# An antibody against sporulation initiation phosphotransferase F

A lysine juts from a helix in the middle of this site, offering a binder both a greasy stalk and a charged tip. It belongs to our target, sporulation initiation phosphotransferase F from Anatilimnocola aggregata. Every structure and outcome here is computed rather than measured.

Here is the target: MPVIDTNILLVDDDTDTCDSMSDVFMDLGYTVDTAHDGASAVELSGGHHYLLALLDYNMPGMDGLELCRRLKIMRPNIVVALITGFTSITTTGEAAEAGIRCSFLKPVDFSLLMPLVEKIVGNFVSRRSSEGANTC

And here is the starting antibody Fv: VH: EVKLEESGGGLVQPGGSMKLSCAASGFRLRYVGMDWVRQSPEKGLEWVAEIKNKIFNYATNYAESVKGRFTISRDDSRSVVYLQMNNLKPEDTGIYYCTGNYNQYWGQGTTLTVSS VL: DIVLTQSPASLAVSLGQRATISCRASESLVSNGMVNLNWFQQKAGQPPKFLIYAGDLLDSGVPARFSGSGSGTDFSLIIHPVEEDDTAVYFCQQDKNTPRTFGGGTKLEIK

Numbering runs sequentially along each chain, which makes that target lysine Lys119. I label antibody residues heavy-chain or light-chain; the residues they contact are the target's.

## Around target Lys119 and Arg101

We begin with light-chain Tyr53Thr/Ser60Gly/Asp95Asn. The tyrosine rests on Lys119 and Ile120, the serine meets Arg127, and the aspartate forms a salt bridge with Lys119. The variant scores far below the start, with no reliable placement. Stripping both ring and countercharge from the lysine may be responsible.

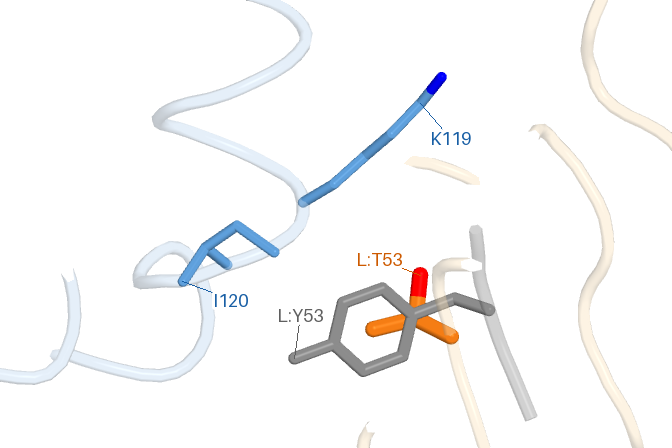
Light-chain Tyr53Thr beside target Lys119 and Ile120, with the old side chain gray, the new one orange and target residues blue. Here and below, any dashes link polar atoms that lie close in one sampled model; some don't hold up in repeat predictions, and the text doesn't count them.

Next, heavy-chain Tyr102Phe/Tyr105Met joins light-chain Asp56Ser/Asp59Ser. The first tyrosine covers Pro115, Glu118 and Lys119 and hydrogen-bonds to Glu118; the second bonds to Ser126. The aspartates engage Arg101 and Asn123, respectively. This scores far below the start. No dependable complex emerges, plausibly because so many polar partners disappear together.

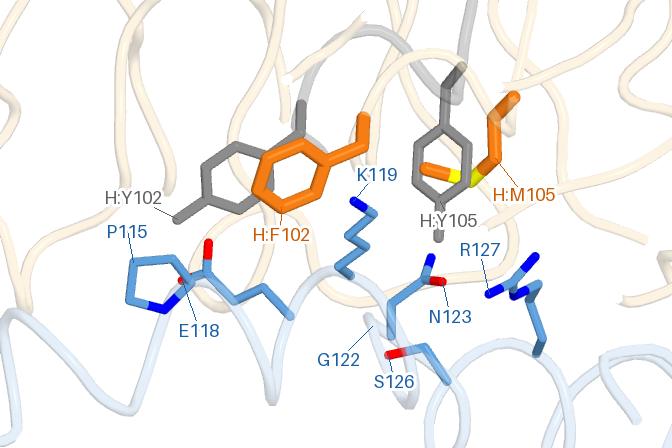
Heavy-chain Tyr102Phe/Tyr105Met near target Pro115, Glu118, Lys119 and Ser126.

## The target's Ser103 strand and nearby helices

Now take light-chain Gly33Met, where glycine only grazes Arg101 and Cys102. It scores above the start and becomes the best design so far. Methionine reaches Thr90, Ala95, Ala96, Ile100 and Ser103, probably burying a largely nonpolar patch that glycine leaves open.

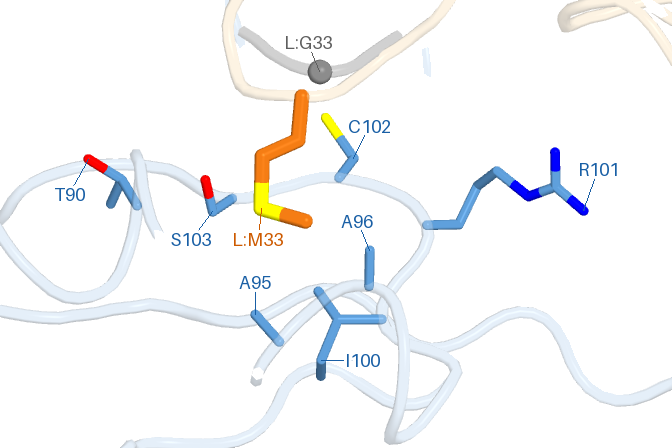
Light-chain Gly33Met among target Thr90, Ala95, Ala96, Ile100 and Ser103.

On that background comes light-chain Asn32Asp/Leu57Trp/Asp59Ala. The asparagine hydrogen-bonds to the Ser103 backbone, the leucine leans on Arg101, and the aspartate engages Asn123 and Arg127. The result scores far below the best design so far and has no trustworthy pose. Charge beside the strand or bulk beside the arginine could be the cause.

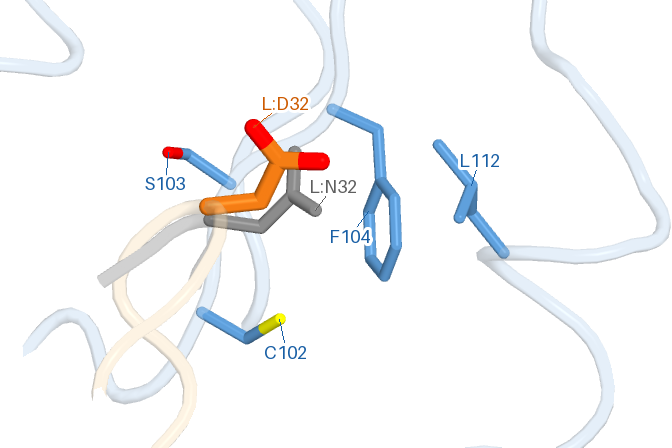
Light-chain Asn32Asp, laid onto the earlier pose, near target Ser103 and Phe104.

Consider heavy-chain Tyr105Ile with light-chain Tyr53Lys/Leu57Tyr/Asp59Gly. In order, the old residues touch Gly122 and Ser126; Ile120; Arg101; and Asn123 and Arg127. The combination scores far below the best design so far. Its placement is uncertain, though the new lysine might repel target Lys119.

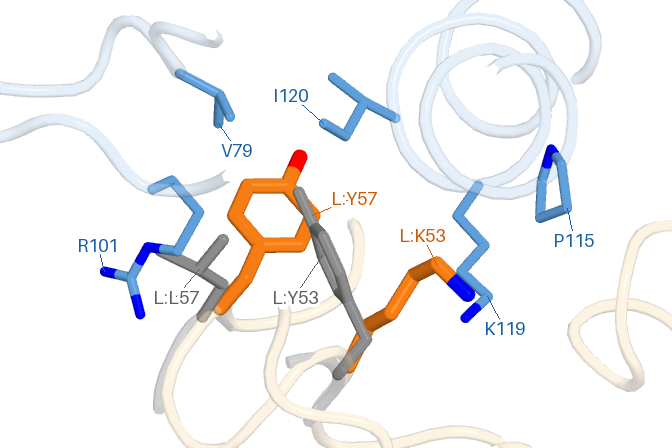
Light-chain Tyr53Lys/Leu57Tyr, laid onto the earlier pose, near target Arg101, Lys119 and Ile120.

Another variant combines heavy-chain Tyr31Phe/Gln104Ala with light-chain Met33Leu/Asp95Glu. The tyrosine touches Leu28, the glutamine Lys119 and Asn123, the methionine the Ala95 patch, and the aspartate Lys119. It scores far below the best design so far. With no credible pose, contacts cannot tell us which swap matters.

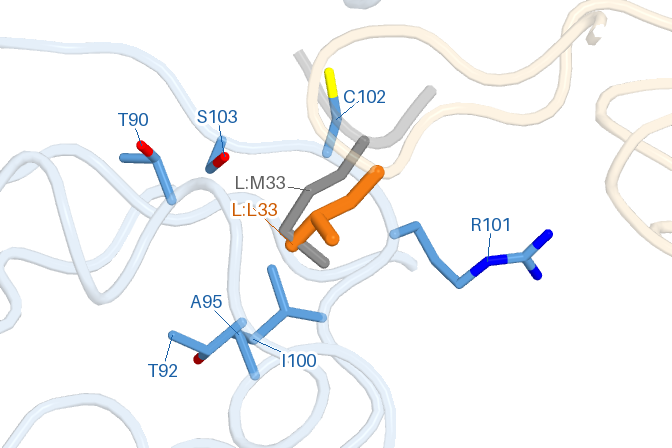
Light-chain Met33Leu beside target Thr90, Ala95 and Ile100.

What about light-chain Asn32Ser alone? Asparagine pairs backbone to backbone with Ser103 and adds a side-chain hydrogen bond to that backbone. Serine scores below it. The backbone pairing survives, but the side-chain bond goes, and light-chain Met33 loses Thr90. Serine is probably too short to reach.

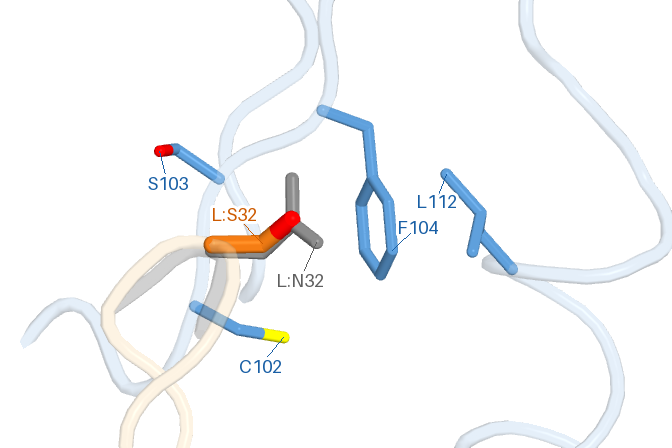
Light-chain Asn32Ser beside target Cys102, Ser103 and Phe104.

Now heavy-chain Gln104Trp/Tyr105Gln accompanies light-chain Ala54Arg/Ser60Asp. The glutamine contacts Lys119 and Asn123, and the tyrosine Gly122 and Ser126, while alanine and serine brush Arg101 and Arg127. This scores far below the best design so far, without a convincing fit. Tryptophan may crowd the helix, and arginine may repel target Arg101.

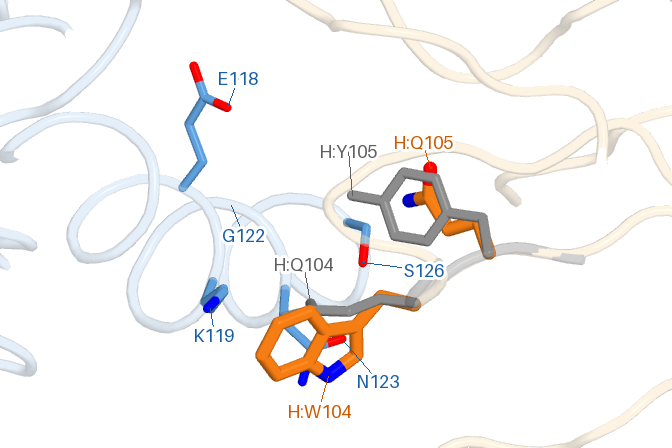
Heavy-chain Gln104Trp/Tyr105Gln, laid onto the earlier pose, near target Lys119, Gly122, Asn123 and Ser126.

## Around target Leu28 and Glu118

We turn to heavy-chain Tyr31Ala with light-chain Met34Leu. The tyrosine lies against Leu28, the methionine against Cys102 and Leu116. The pair scores above the best design so far, and both swaps stay. Leucine keeps methionine's partners, while alanine's backbone hydrogen-bonds to Tyr30. Elsewhere, heavy-chain Arg28 gains Gly29 and light-chain Asn36 bonds to Lys119, though light-chain Met33 loses Ser103. Removing the ring may let the loop settle closer, but neither swap is tested alone.

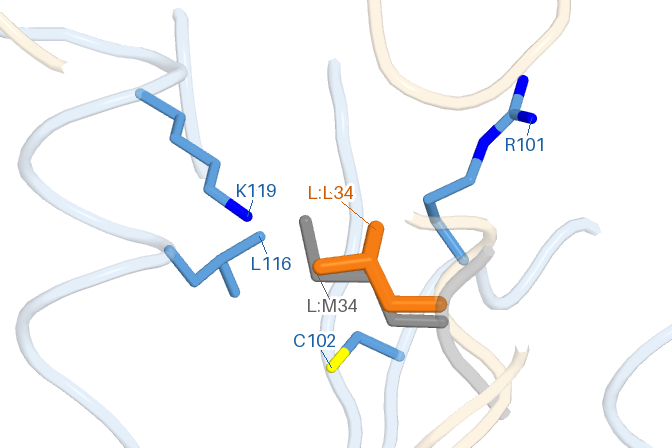
Light-chain Met34Leu near target Cys102 and Leu116.

Then comes heavy-chain Arg28Asn/Ala31Tyr with light-chain Asn32Gly/Met33Gly. The arginine touches Gly29 and Val125, the alanine Tyr30, the asparagine Ser103, and the methionine Ala95, Ala96 and Ile100. The variant scores far below the best design so far and cannot be placed reliably. Adjacent glycines probably loosen the light-chain loop and uncover the nonpolar patch.

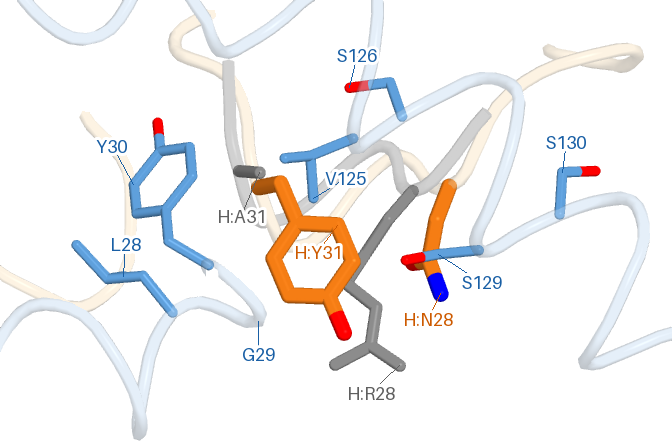
Heavy-chain Arg28Asn/Ala31Tyr near target Leu28, Gly29, Tyr30 and Val125.

Try heavy-chain Arg28Asn/Asn101Ala with light-chain Asp95Glu. The arginine again starts on Gly29 and Val125, the asparagine meets Gly122 and the Glu118 backbone, and the aspartate pairs with Lys119. This scores about level with the best design so far and is not kept. The new asparagine bonds to the Leu28 backbone, alanine touches Glu118, and glutamate preserves the salt bridge. Gains and losses elsewhere may cancel.

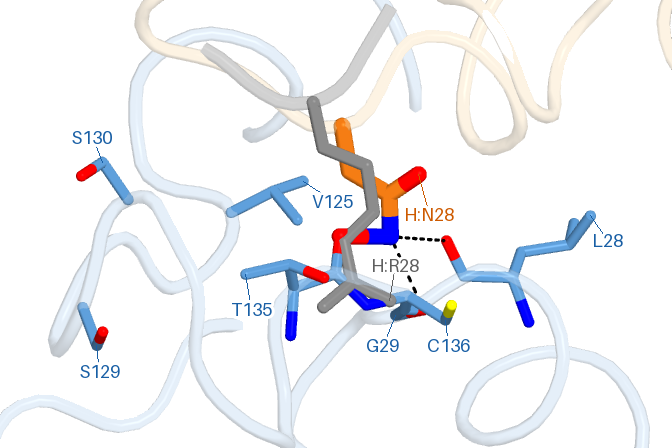
Heavy-chain Arg28Asn near target Leu28, Gly29 and Val125.

Next we pair heavy-chain Gly33Thr/Asn101Ala with light-chain Ser31Gln/Asp59Ala. The glycine skims Glu118, and the asparagine meets Glu118 and Gly122. The serine has no steady partner, and the aspartate now hardly reaches Asn123. The variant scores above the best design so far, and all its swaps carry forward. Threonine hydrogen-bonds to Glu118 through both backbone and side chain, and heavy-chain Lys54 gains a salt bridge with Asp27. Neither new light-chain residue holds the target, so threonine is a plausible but unproven contributor.

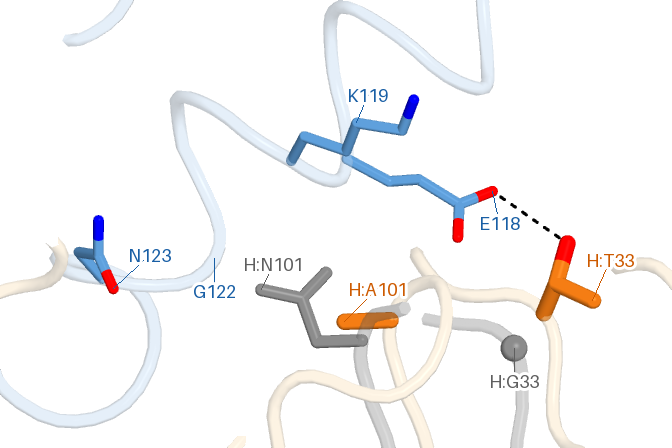
Heavy-chain Gly33Thr/Asn101Ala near target Glu118 and Gly122.

## The target's Met114 patch and Gly122 surface

Heavy-chain Arg28Asn/Ile55Leu/Gln104Leu follows. The arginine touches Gly29; the isoleucine covers Val24, Leu28 and Met114; the glutamine bonds to the backbones of Glu118 and Lys119. This scores above the best design so far and replaces it. Asparagine bonds to the Leu28 backbone, heavy-chain Leu55 adds Phe110, and heavy-chain Leu104 lies across Lys119, Gly122 and Asn123. Better nonpolar fit may outweigh the lost hydrogen bonds, though we cannot separate the swaps.

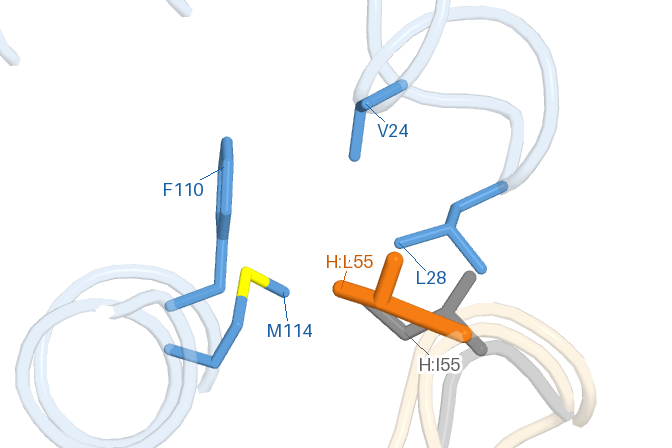
Heavy-chain Ile55Leu among target Val24, Leu28, Phe110 and Met114.

Now take heavy-chain Thr33Asn/Phe56Tyr with light-chain Tyr53Phe/Ala59Val. The threonine bonds to Glu118, and the phenylalanine covers Phe110, Ser111 and Met114. The tyrosine rests on Lys119 and Ile120, while alanine grazes Asn123. The set scores far below the best design so far, with no dependable pose. Disturbed bonding to Glu118, or a hydroxyl in a greasy patch, could explain it.

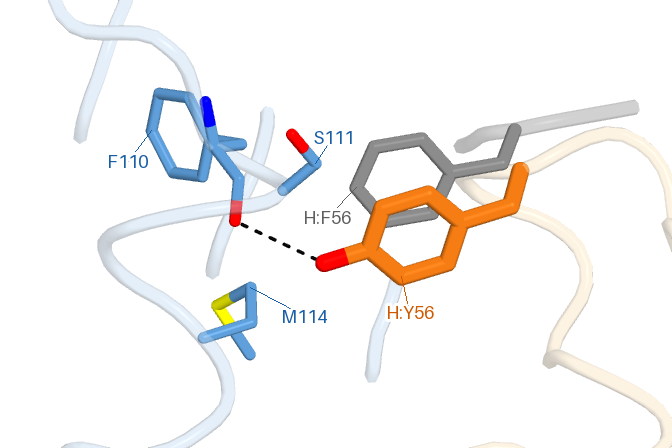
Heavy-chain Phe56Tyr beside target Phe110, Ser111 and Met114.

Consider heavy-chain Leu104Phe with light-chain Tyr53Gly. The leucine spans Lys119, Gly122 and Asn123, and the tyrosine Lys119 and Ile120. Together the swaps score below the best design so far. Phenylalanine keeps only Gly122 and Asn123, and glycine makes no lasting contact. Uncovering the stalk of target Lys119 is the likely cost.

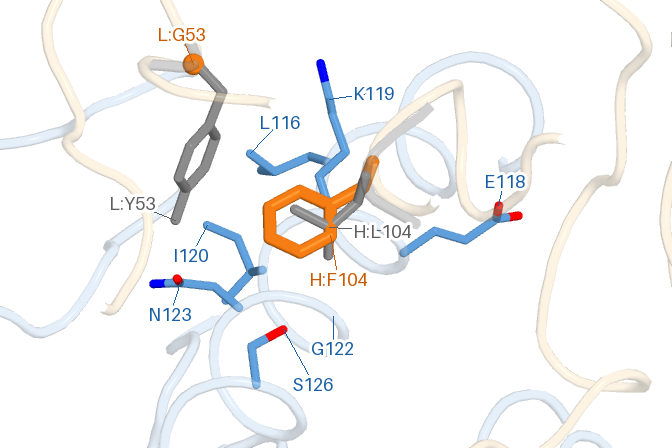
Heavy-chain Leu104Phe and light-chain Tyr53Gly around target Lys119, Ile120, Gly122 and Asn123.

Heavy-chain Leu55Gln comes with light-chain Leu57Asp. The first leucine covers Val24, Leu28, Phe110 and Met114; the second leans on Arg101. This variant scores below the best design so far. Aspartate gains a salt bridge with Arg101, but glutamine loses Phe110 and Met114, and light-chain Tyr53 slips off Lys119 and Ile120. The charge pair apparently cannot repay the lost packing.

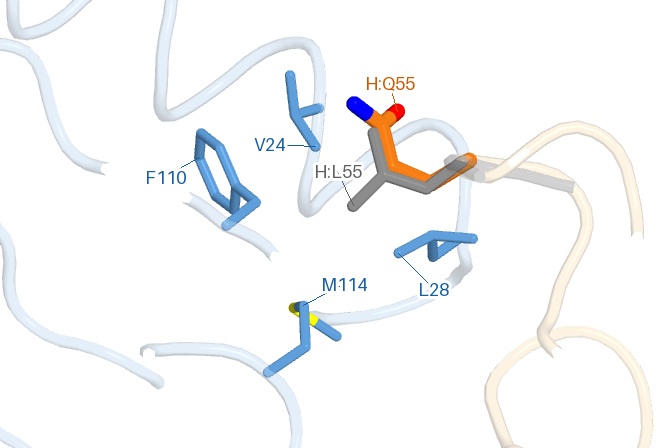
Heavy-chain Leu55Gln among target Val24, Leu28, Phe110 and Met114.

## The whole interface

The overall best design carries heavy-chain Arg28Asn/Tyr31Ala/Gly33Thr/Ile55Leu/Asn101Ala/Gln104Leu and light-chain Ser31Gln/Gly33Met/Met34Leu/Asp59Ala. It scores far above the start, with a confidently predicted interface.

Its sequence is: VH: EVKLEESGGGLVQPGGSMKLSCAASGFNLRAVTMDWVRQSPEKGLEWVAEIKNKLFNYATNYAESVKGRFTISRDDSRSVVYLQMNNLKPEDTGIYYCTGAYNLYWGQGTTLTVSS VL: DIVLTQSPASLAVSLGQRATISCRASESLVQNMLVNLNWFQQKAGQPPKFLIYAGDLLASGVPARFSGSGSGTDFSLIIHPVEEDDTAVYFCQQDKNTPRTFGGGTKLEIK

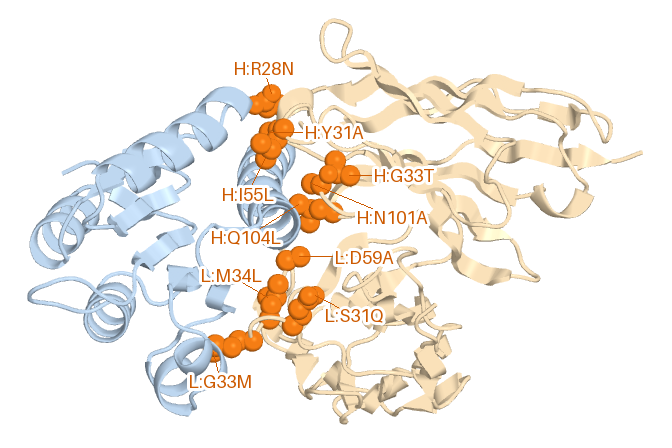
The final complex, with the target pale blue, the binder pale orange and side chains that differ from the start as orange spheres.

So what does this target want? Around its Lys119, the predictions favor nonpolar cover from heavy-chain Tyr102 and Leu104 and light-chain Tyr53, with an acid at light-chain position 95. Its Met114 patch suits hydrophobic heavy-chain Leu55 and Phe56. Its Ala95 patch suits light-chain Met33, the only gain traced to a single swap.

For polar partners, the predictions favor light-chain Asn32 against the Ser103 backbone and, less certainly, heavy-chain Thr33 against Glu118, with a small residue at heavy-chain position 31 beside Tyr30. Light-chain Asp56 and Leu57 supply charge and packing at Arg101.

The predictions disfavor shortening light-chain Asn32. On the evidence of combined swaps, they also argue against replacing light-chain Tyr53, removing several established polar contacts at once, or trading well-packed leucines for polar side chains.